Q: The starting design is a 93-residue minibinder against a glutaredoxin-like protein from Malassezia.

Target sequence: MARALSSCAQKPHLTLFTGTHCSLCDDMKEVLDTVRLTTPFTLALYNIRDDSAPNVKHWRRKYQYDIPVLHVRWGAARSEDDYGTELVRHRAEAGALAEALLRSRPSESQPSRV

Starting binder: NELLRELRRALRRDWRFYKRVMRRFGIREARILDYFFEYSEENGNWEADLKVRIDGREYSLYLIIEDGRFKPAAVSPEEPEISEILAEIVRLQ

The predicted pose of the binder on its target:
Amino acid sequence: MARALSSCAQKPHLTLFTGTHCSLCDDMKEVLDTVRLTTPFTLALYNIRDDSAPNVKHWRRKYQYDIPVLHVRWGAARSEDDYGTELVRHRAEAGALAEALLRSRPSESQPSRV
Amino acid sequence: NELLRELRRALRRDWRFYKRVMRRFGIREARILDYFFEYSEENGNWEADLKVRIDGREYSLYLIIEDGRFKPAAVSPEEPEISEILAEIVRLQ
Repeated sequence: MARALSSCAQKPHLTLFTGTHCSLCDDMKEVLDTVRLTTPFTLALYNIRDDSAPNVKHWRRKYQYDIPVLHVRWGAARSEDDYGTELVRHRAEAGALAEALLRSRPSESQPSRV
Repeated sequence: NELLRELRRALRRDWRFYKRVMRRFGIREARILDYFFEYSEENGNWEADLKVRIDGREYSLYLIIEDGRFKPAAVSPEEPEISEILAEIVRLQ
């Protein structure tokens, strides 16, 4: 596990919870395009209006009045529905989002040097 | 049960806010006809199922708790006008 972390742990995977006819979702995609210029990540879209999406009833009830909602996962997916944890919802500015994304990286266990 | 009393007080508080938002959308009447609370093992918190009447039409409104408030989570039947109001409620909370 530790040796397999170099590619997954260094590049976060983002999931953007979206729906149909969502202008705020389109705005968030544009922000992510800007962030990607300086901060690498992979991105998947999760459409809460797609009845075939995994566990969609749960995510629709959780987020349908909050989309867009952005999740981040660092490291390998533990299951096909491992969307990590919430990073931001509704709106974001590119600079602030890039900072939040980097801050969300799990700390390697780093004992104090003192 | 003290918890159920607290849930009822929170529901009443949050419903007043919902009605205020609804009035801004031109809704003239919004009433809770019935409600019950159910604990969700999946979400680790209490939820509320409401039957409401909004301007003469009945809806089932499902609420979850987020940050100490009841938050709209689903409505049946789904209608664009009601869904837009619920989304505005969520954003203003």

How does it sit on the target?

A: Its fourth strand lies along a target loop. There binder A73 makes a backbone hydrogen bond to target Q64, and binder K71 reaches target D66 and the backbone of target K62. Binder P72, with L86, A87 and V90 from the second helix, gathers around target Y65. Elsewhere, binder E42 meets target H58, binder Y62 rests on target R61, and binder E66 and E78 form salt bridges with target R89 and R49, respectively.

Nothing here is measured in a lab: the structures are predicted, and each effect is judged by how the model rates the interface.

Q: What happens in the first step, with Y62L and P72M?

A: Binder Y62, on the third strand, leans on target R61, and binder P72 on target Y65. Computed binding goes down sharply, and the start remains the working design. The model cannot place the variant reliably, and either mutation could be responsible.

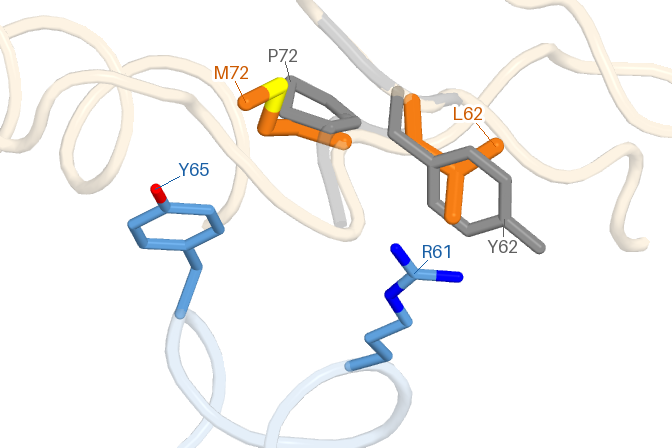
Y62L and P72M overlaid on the earlier pose near target R61 and Y65, with old side chains gray, new ones orange and target residues blue. Only one of the repeated predictions is pictured each time, with dashes for its possible hydrogen bonds; the discussion ignores those that don't recur across predictions.

Q: What about V75L?

A: Binder V75, on the fourth strand, only grazes target Y65. The mutation is computed to be favorable and joins the working design. Leucine also just grazes that tyrosine, so the contacts do not explain the gain.

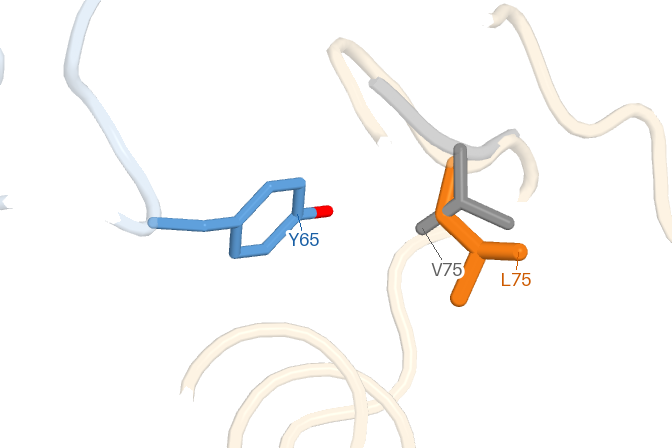
V75L beside target Y65.

Q: How do Y62E and V90R fare together?

A: Binder Y62 now hydrogen-bonds to target R61 as well as resting on it, and binder V90 sits against target Y65. The pair comes out far behind in the prediction and is dropped. No dependable binding arrangement emerges. A charge beside the target's aromatic ring may be costly, but neither mutation is isolated.

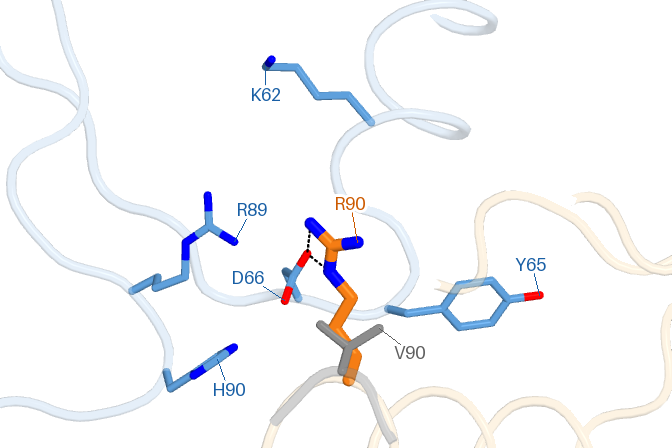
V90R with target K62, Y65, D66, R89 and H90.

Q: And N43F with A74E?

A: Binder N43, in a loop, brushes target H58, while binder A74, on the fourth strand, brushes target Q64 and Y65. Predicted binding is greatly improved, and both mutations are carried forward.

The phenylalanine lies against target H58, R61 and K62. The glutamate forms a salt bridge with target R61, as binder E42 now does too. This basic patch probably welcomes both a ring against its side chains' nonpolar parts and acids near their tips, though this step cannot divide the credit.

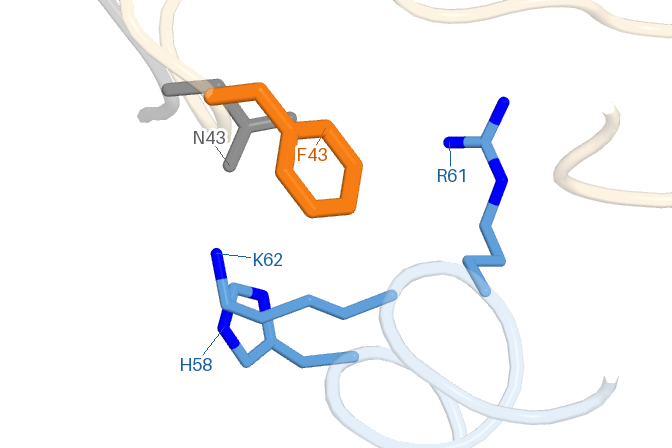
N43F with target H58, R61 and K62.

Q: What do P72G and S83I do?

A: Binder P72 presses on target Y65, which binder S83, in the second helix, hardly reaches. By the model, this variant is much less likely to bind, so it is set aside. Its placement is uncertain. Glycine may remove both contact surface and backbone rigidity, although the isoleucine could also contribute.

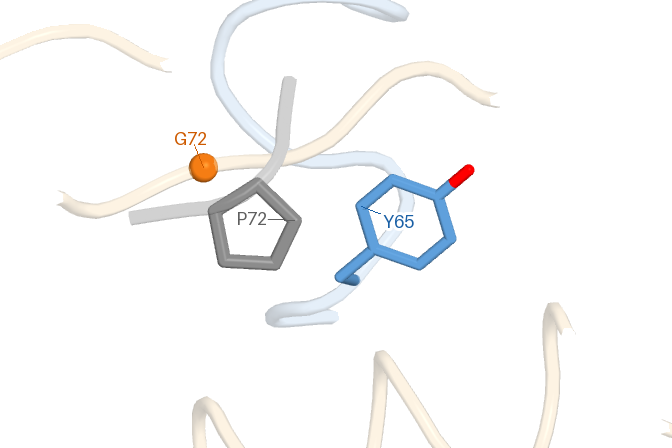
P72G overlaid on the earlier pose beside target Y65.

Q: What follows from E66K and L86F?

A: Binder E66, on the third strand, pairs with target R89 but also lies near the like-charged target D66. Binder L86 contacts target Y65. The combination is computed to be strongly unfavorable and is not kept. Lysine trades the salt bridge for a positive charge near target R89, a plausible cause. Phenylalanine still contacts target Y65, but its own effect is unknown.

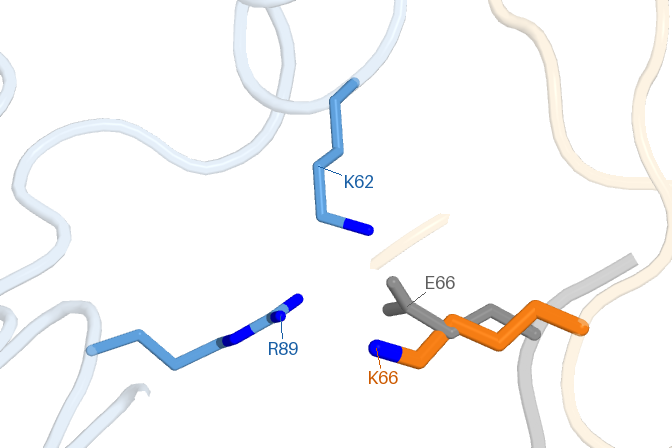
E66K with target K62 and R89.

Q: What if L75V restores the original valine?

A: In the current working design, binder L75 makes a backbone hydrogen bond to target Y65. Computed binding goes down, so leucine stays. Valine only skims the tyrosine. Since the lost bond involves the backbone, the side chain may act indirectly, by influencing how the strand settles.

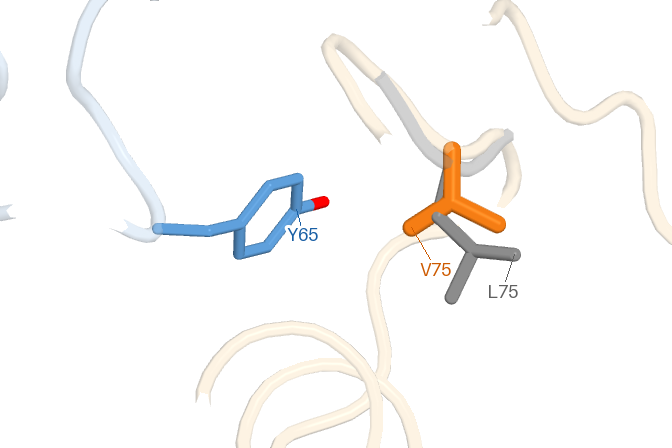
L75V beside target Y65.

Q: How does E42L compare?

A: Binder E42, in a loop, rests on and hydrogen-bonds to target H58, and forms a salt bridge with target R61. The variant comes out behind in the prediction, and glutamate is retained. Leucine still lies against the histidine but makes neither polar interaction, and binder F43 loses its contact with target R61. The acid probably helps position this loop.

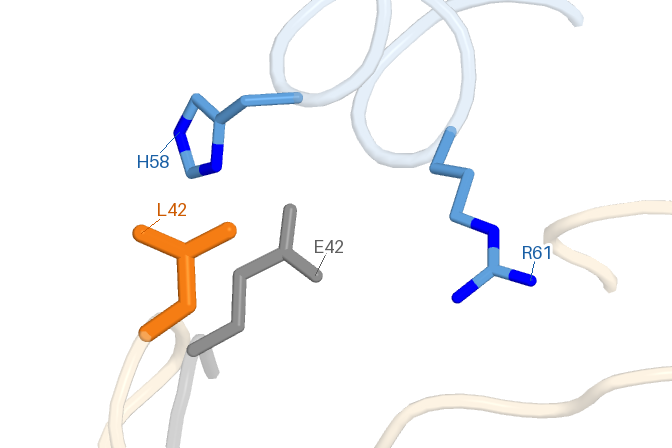
E42L with target H58 and R61.

Q: What about A73E with A87Y?

A: Binder A73 touches target R61 and has its backbone bond to target Q64, while binder A87 sits against target Y65. Predicted binding is greatly reduced, and both alanines stay. The model finds no convincing fit. Larger side chains may crowd these close contacts, though their effects are not separated here.

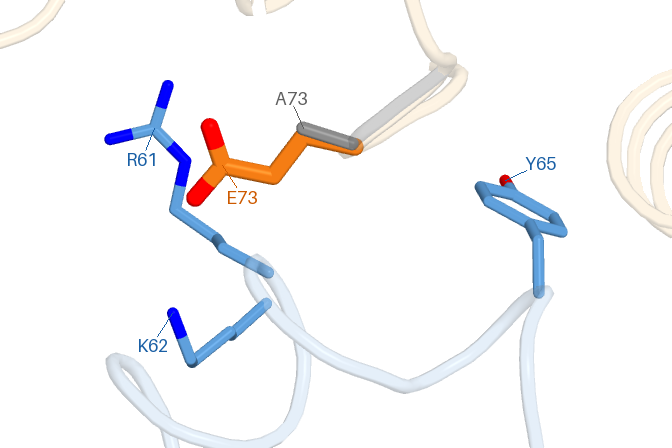
A73E overlaid on the earlier pose near target R61, K62 and Y65.

Q: And K71R together with R91Q?

A: Binder K71 bonds to the backbone of target K62 and pairs with target D66, close to the positive target R89. Binder R91, in the second helix, lies against target L24 and H90. Computed binding goes down steeply, and neither mutation is adopted.

The new arginine keeps the salt bridge but loses the bond to the backbone, and glutamine keeps only target H90. Binder A73 also slips off target R61. Several losses may be adding up.

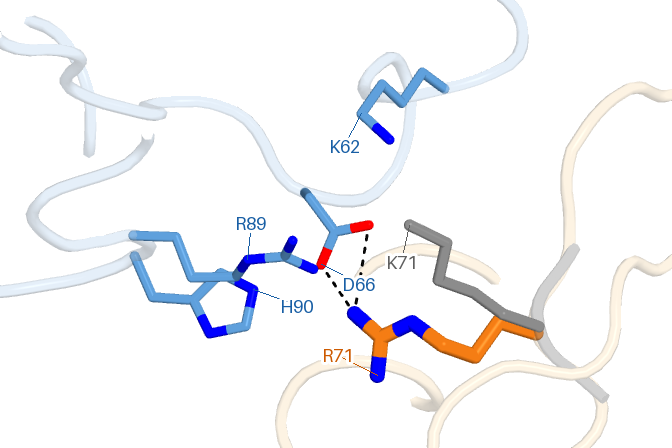
K71R with target K62, D66, R89 and H90.

Q: What does A73D do as a single mutation?

A: It replaces the binder alanine that touches target R61 and bonds to target Q64. The variant is far less likely to bind, by the model, and is discarded. No reliable complex is predicted. An acid might seem suited to a neighboring arginine, but this result, consistent with the step containing A73E, suggests too little room for a larger, charged group.

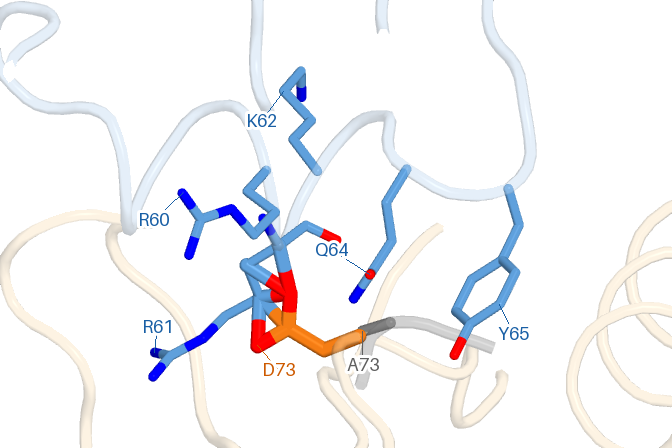
A73D with target R60, R61, K62, Q64 and Y65.

Q: And K71R by itself?

A: Binder K71 again starts out linked to target D66 and the backbone of target K62. Predicted binding is reduced, so lysine remains. Arginine here scarcely reaches target D66, and binder A73 loses target R61. Both arginine variants lack the bond to the backbone, suggesting that lysine's compact tip fits better. The larger drop for the pair hints that R91Q has its own cost.

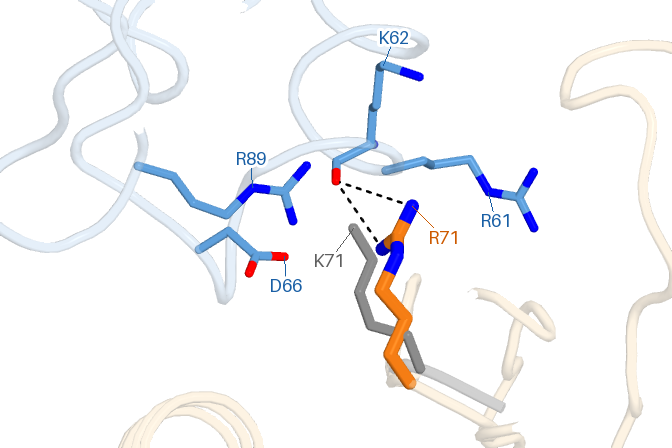
K71R with target R61, K62, D66 and R89.

Q: How does E74N turn out?

A: Binder E74 forms a salt bridge with target R61. The mutation is computed to be highly unfavorable and is left out. The model settles on no clear arrangement. Asparagine is shorter and neutral, so the missing charge or reach is a likely reason.

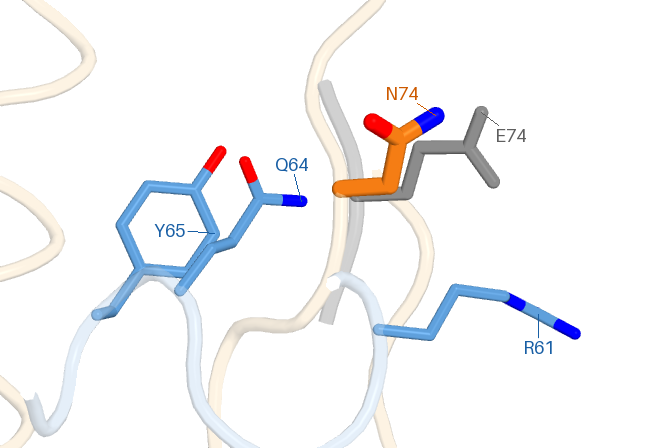
E74N overlaid on the earlier pose near target R61, Q64 and Y65.

Q: What about E74Y at the same position?

A: Tyrosine replaces the same acidic partner of target R61. It comes out far behind in the prediction, and glutamate stays. There is no trustworthy placement to inspect. Aromatic rings can stack against arginine, but both substitutions suggest that this site prefers a negative charge.

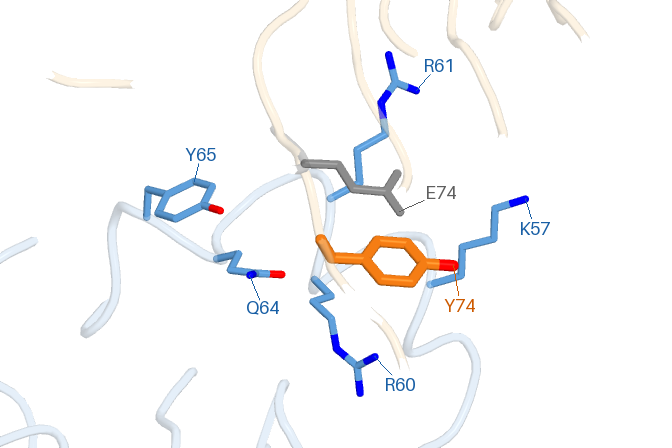
E74Y with target K57, R60, R61, Q64 and Y65.

Q: What happens with F43D?

A: Binder F43 spreads across target H58, R61 and K62. The model makes this variant less likely to bind, and the working design keeps phenylalanine. Aspartate only brushes target H58, and binder E42 and A73 both lose their interactions with target R61. With asparagine also making little contact here, a broad surface seems more useful than a small polar group, even one of complementary charge.

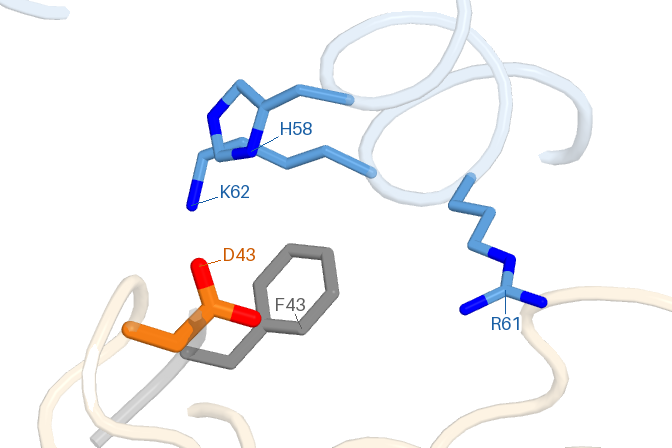
F43D with target H58, R61 and K62.

Q: How about F36E with Y62A?

A: Binder F36, on the first strand, has no consistent target contact, and binder Y62 by now only grazes target R61. Computed binding goes up, and both mutations enter the working design. The contacts leave this unexplained, since glutamate makes no lasting contact and alanine still just grazes the arginine. Neither can be credited alone, but the tyrosine appears dispensable in this setting.

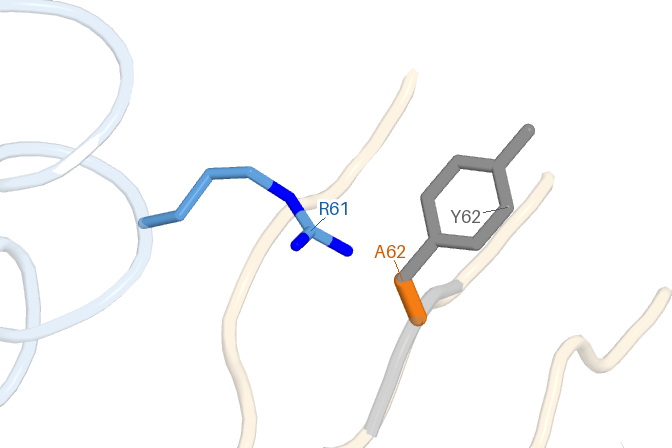
Y62A beside target R61.

Q: What does L75K do?

A: Binder L75 has its backbone hydrogen bond to target Y65. Predicted binding is sharply reduced, so leucine is kept. The variant cannot be positioned with confidence. Lysine has the same backbone groups, so its charge may be the trouble, perhaps because the nearby target surface is already positive.

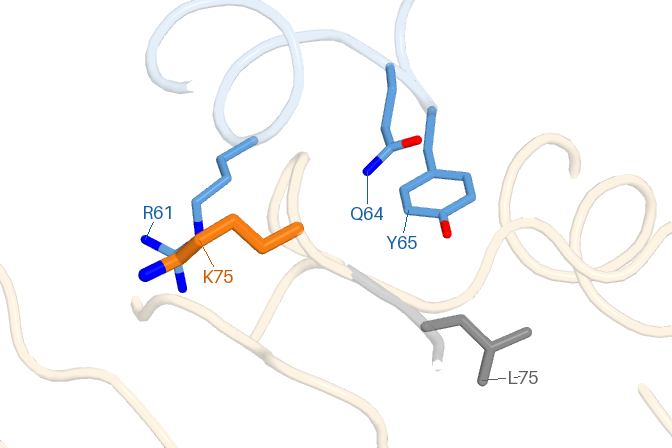
L75K overlaid on the earlier pose near target R61, Q64 and Y65.

Q: Which design ranks best overall?

A: The one carrying F36E, N43F, Y62A, A74E and V75L. It comes out far ahead of the start in the prediction, with a confidently modelled interface.

Its sequence: NELLRELRRALRRDWRFYKRVMRRFGIREARILDYEFEYSEEFGNWEADLKVRIDGREYSLALIIEDGRFKPAELSPEEPEISEILAEIVRLQ

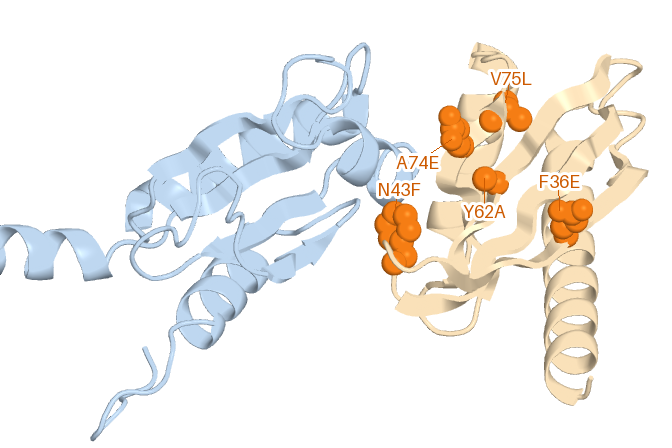
The whole final complex, with the target pale blue, the binder pale orange and side chains that differ from the start as orange spheres.

Q: So what does this target want from a binder?

A: The predictions favor a strand held close to target Q64 and Y65 by backbone hydrogen bonds, with a small alanine at binder position 73 and leucine at 75. Around target R61 they favor acids: binder E74 and E42, joined in the final model by binder E47, which no step tests. They also favor the broad ring of binder F43 across target H58, R61 and K62, and lysine at binder position 71 to reach both target D66 and the backbone of target K62.

Binder P72, L86 and A87 give target Y65 a nonpolar surround, binder E66 pairs with target R89, and binder R91 lies against target L24 and H90. Support for these is less direct, because each changes only alongside another mutation. The salt bridge from binder E78 to target R49 persists but is untested.

On the binder, the predictions argue against an acid at 73 or 43, removing the acid at 74 or 42, arginine at 71, and valine or lysine at 75. Although this target surface is largely positive, the model appears to favor an acid at the interface only where it has the room and reach to meet a partner.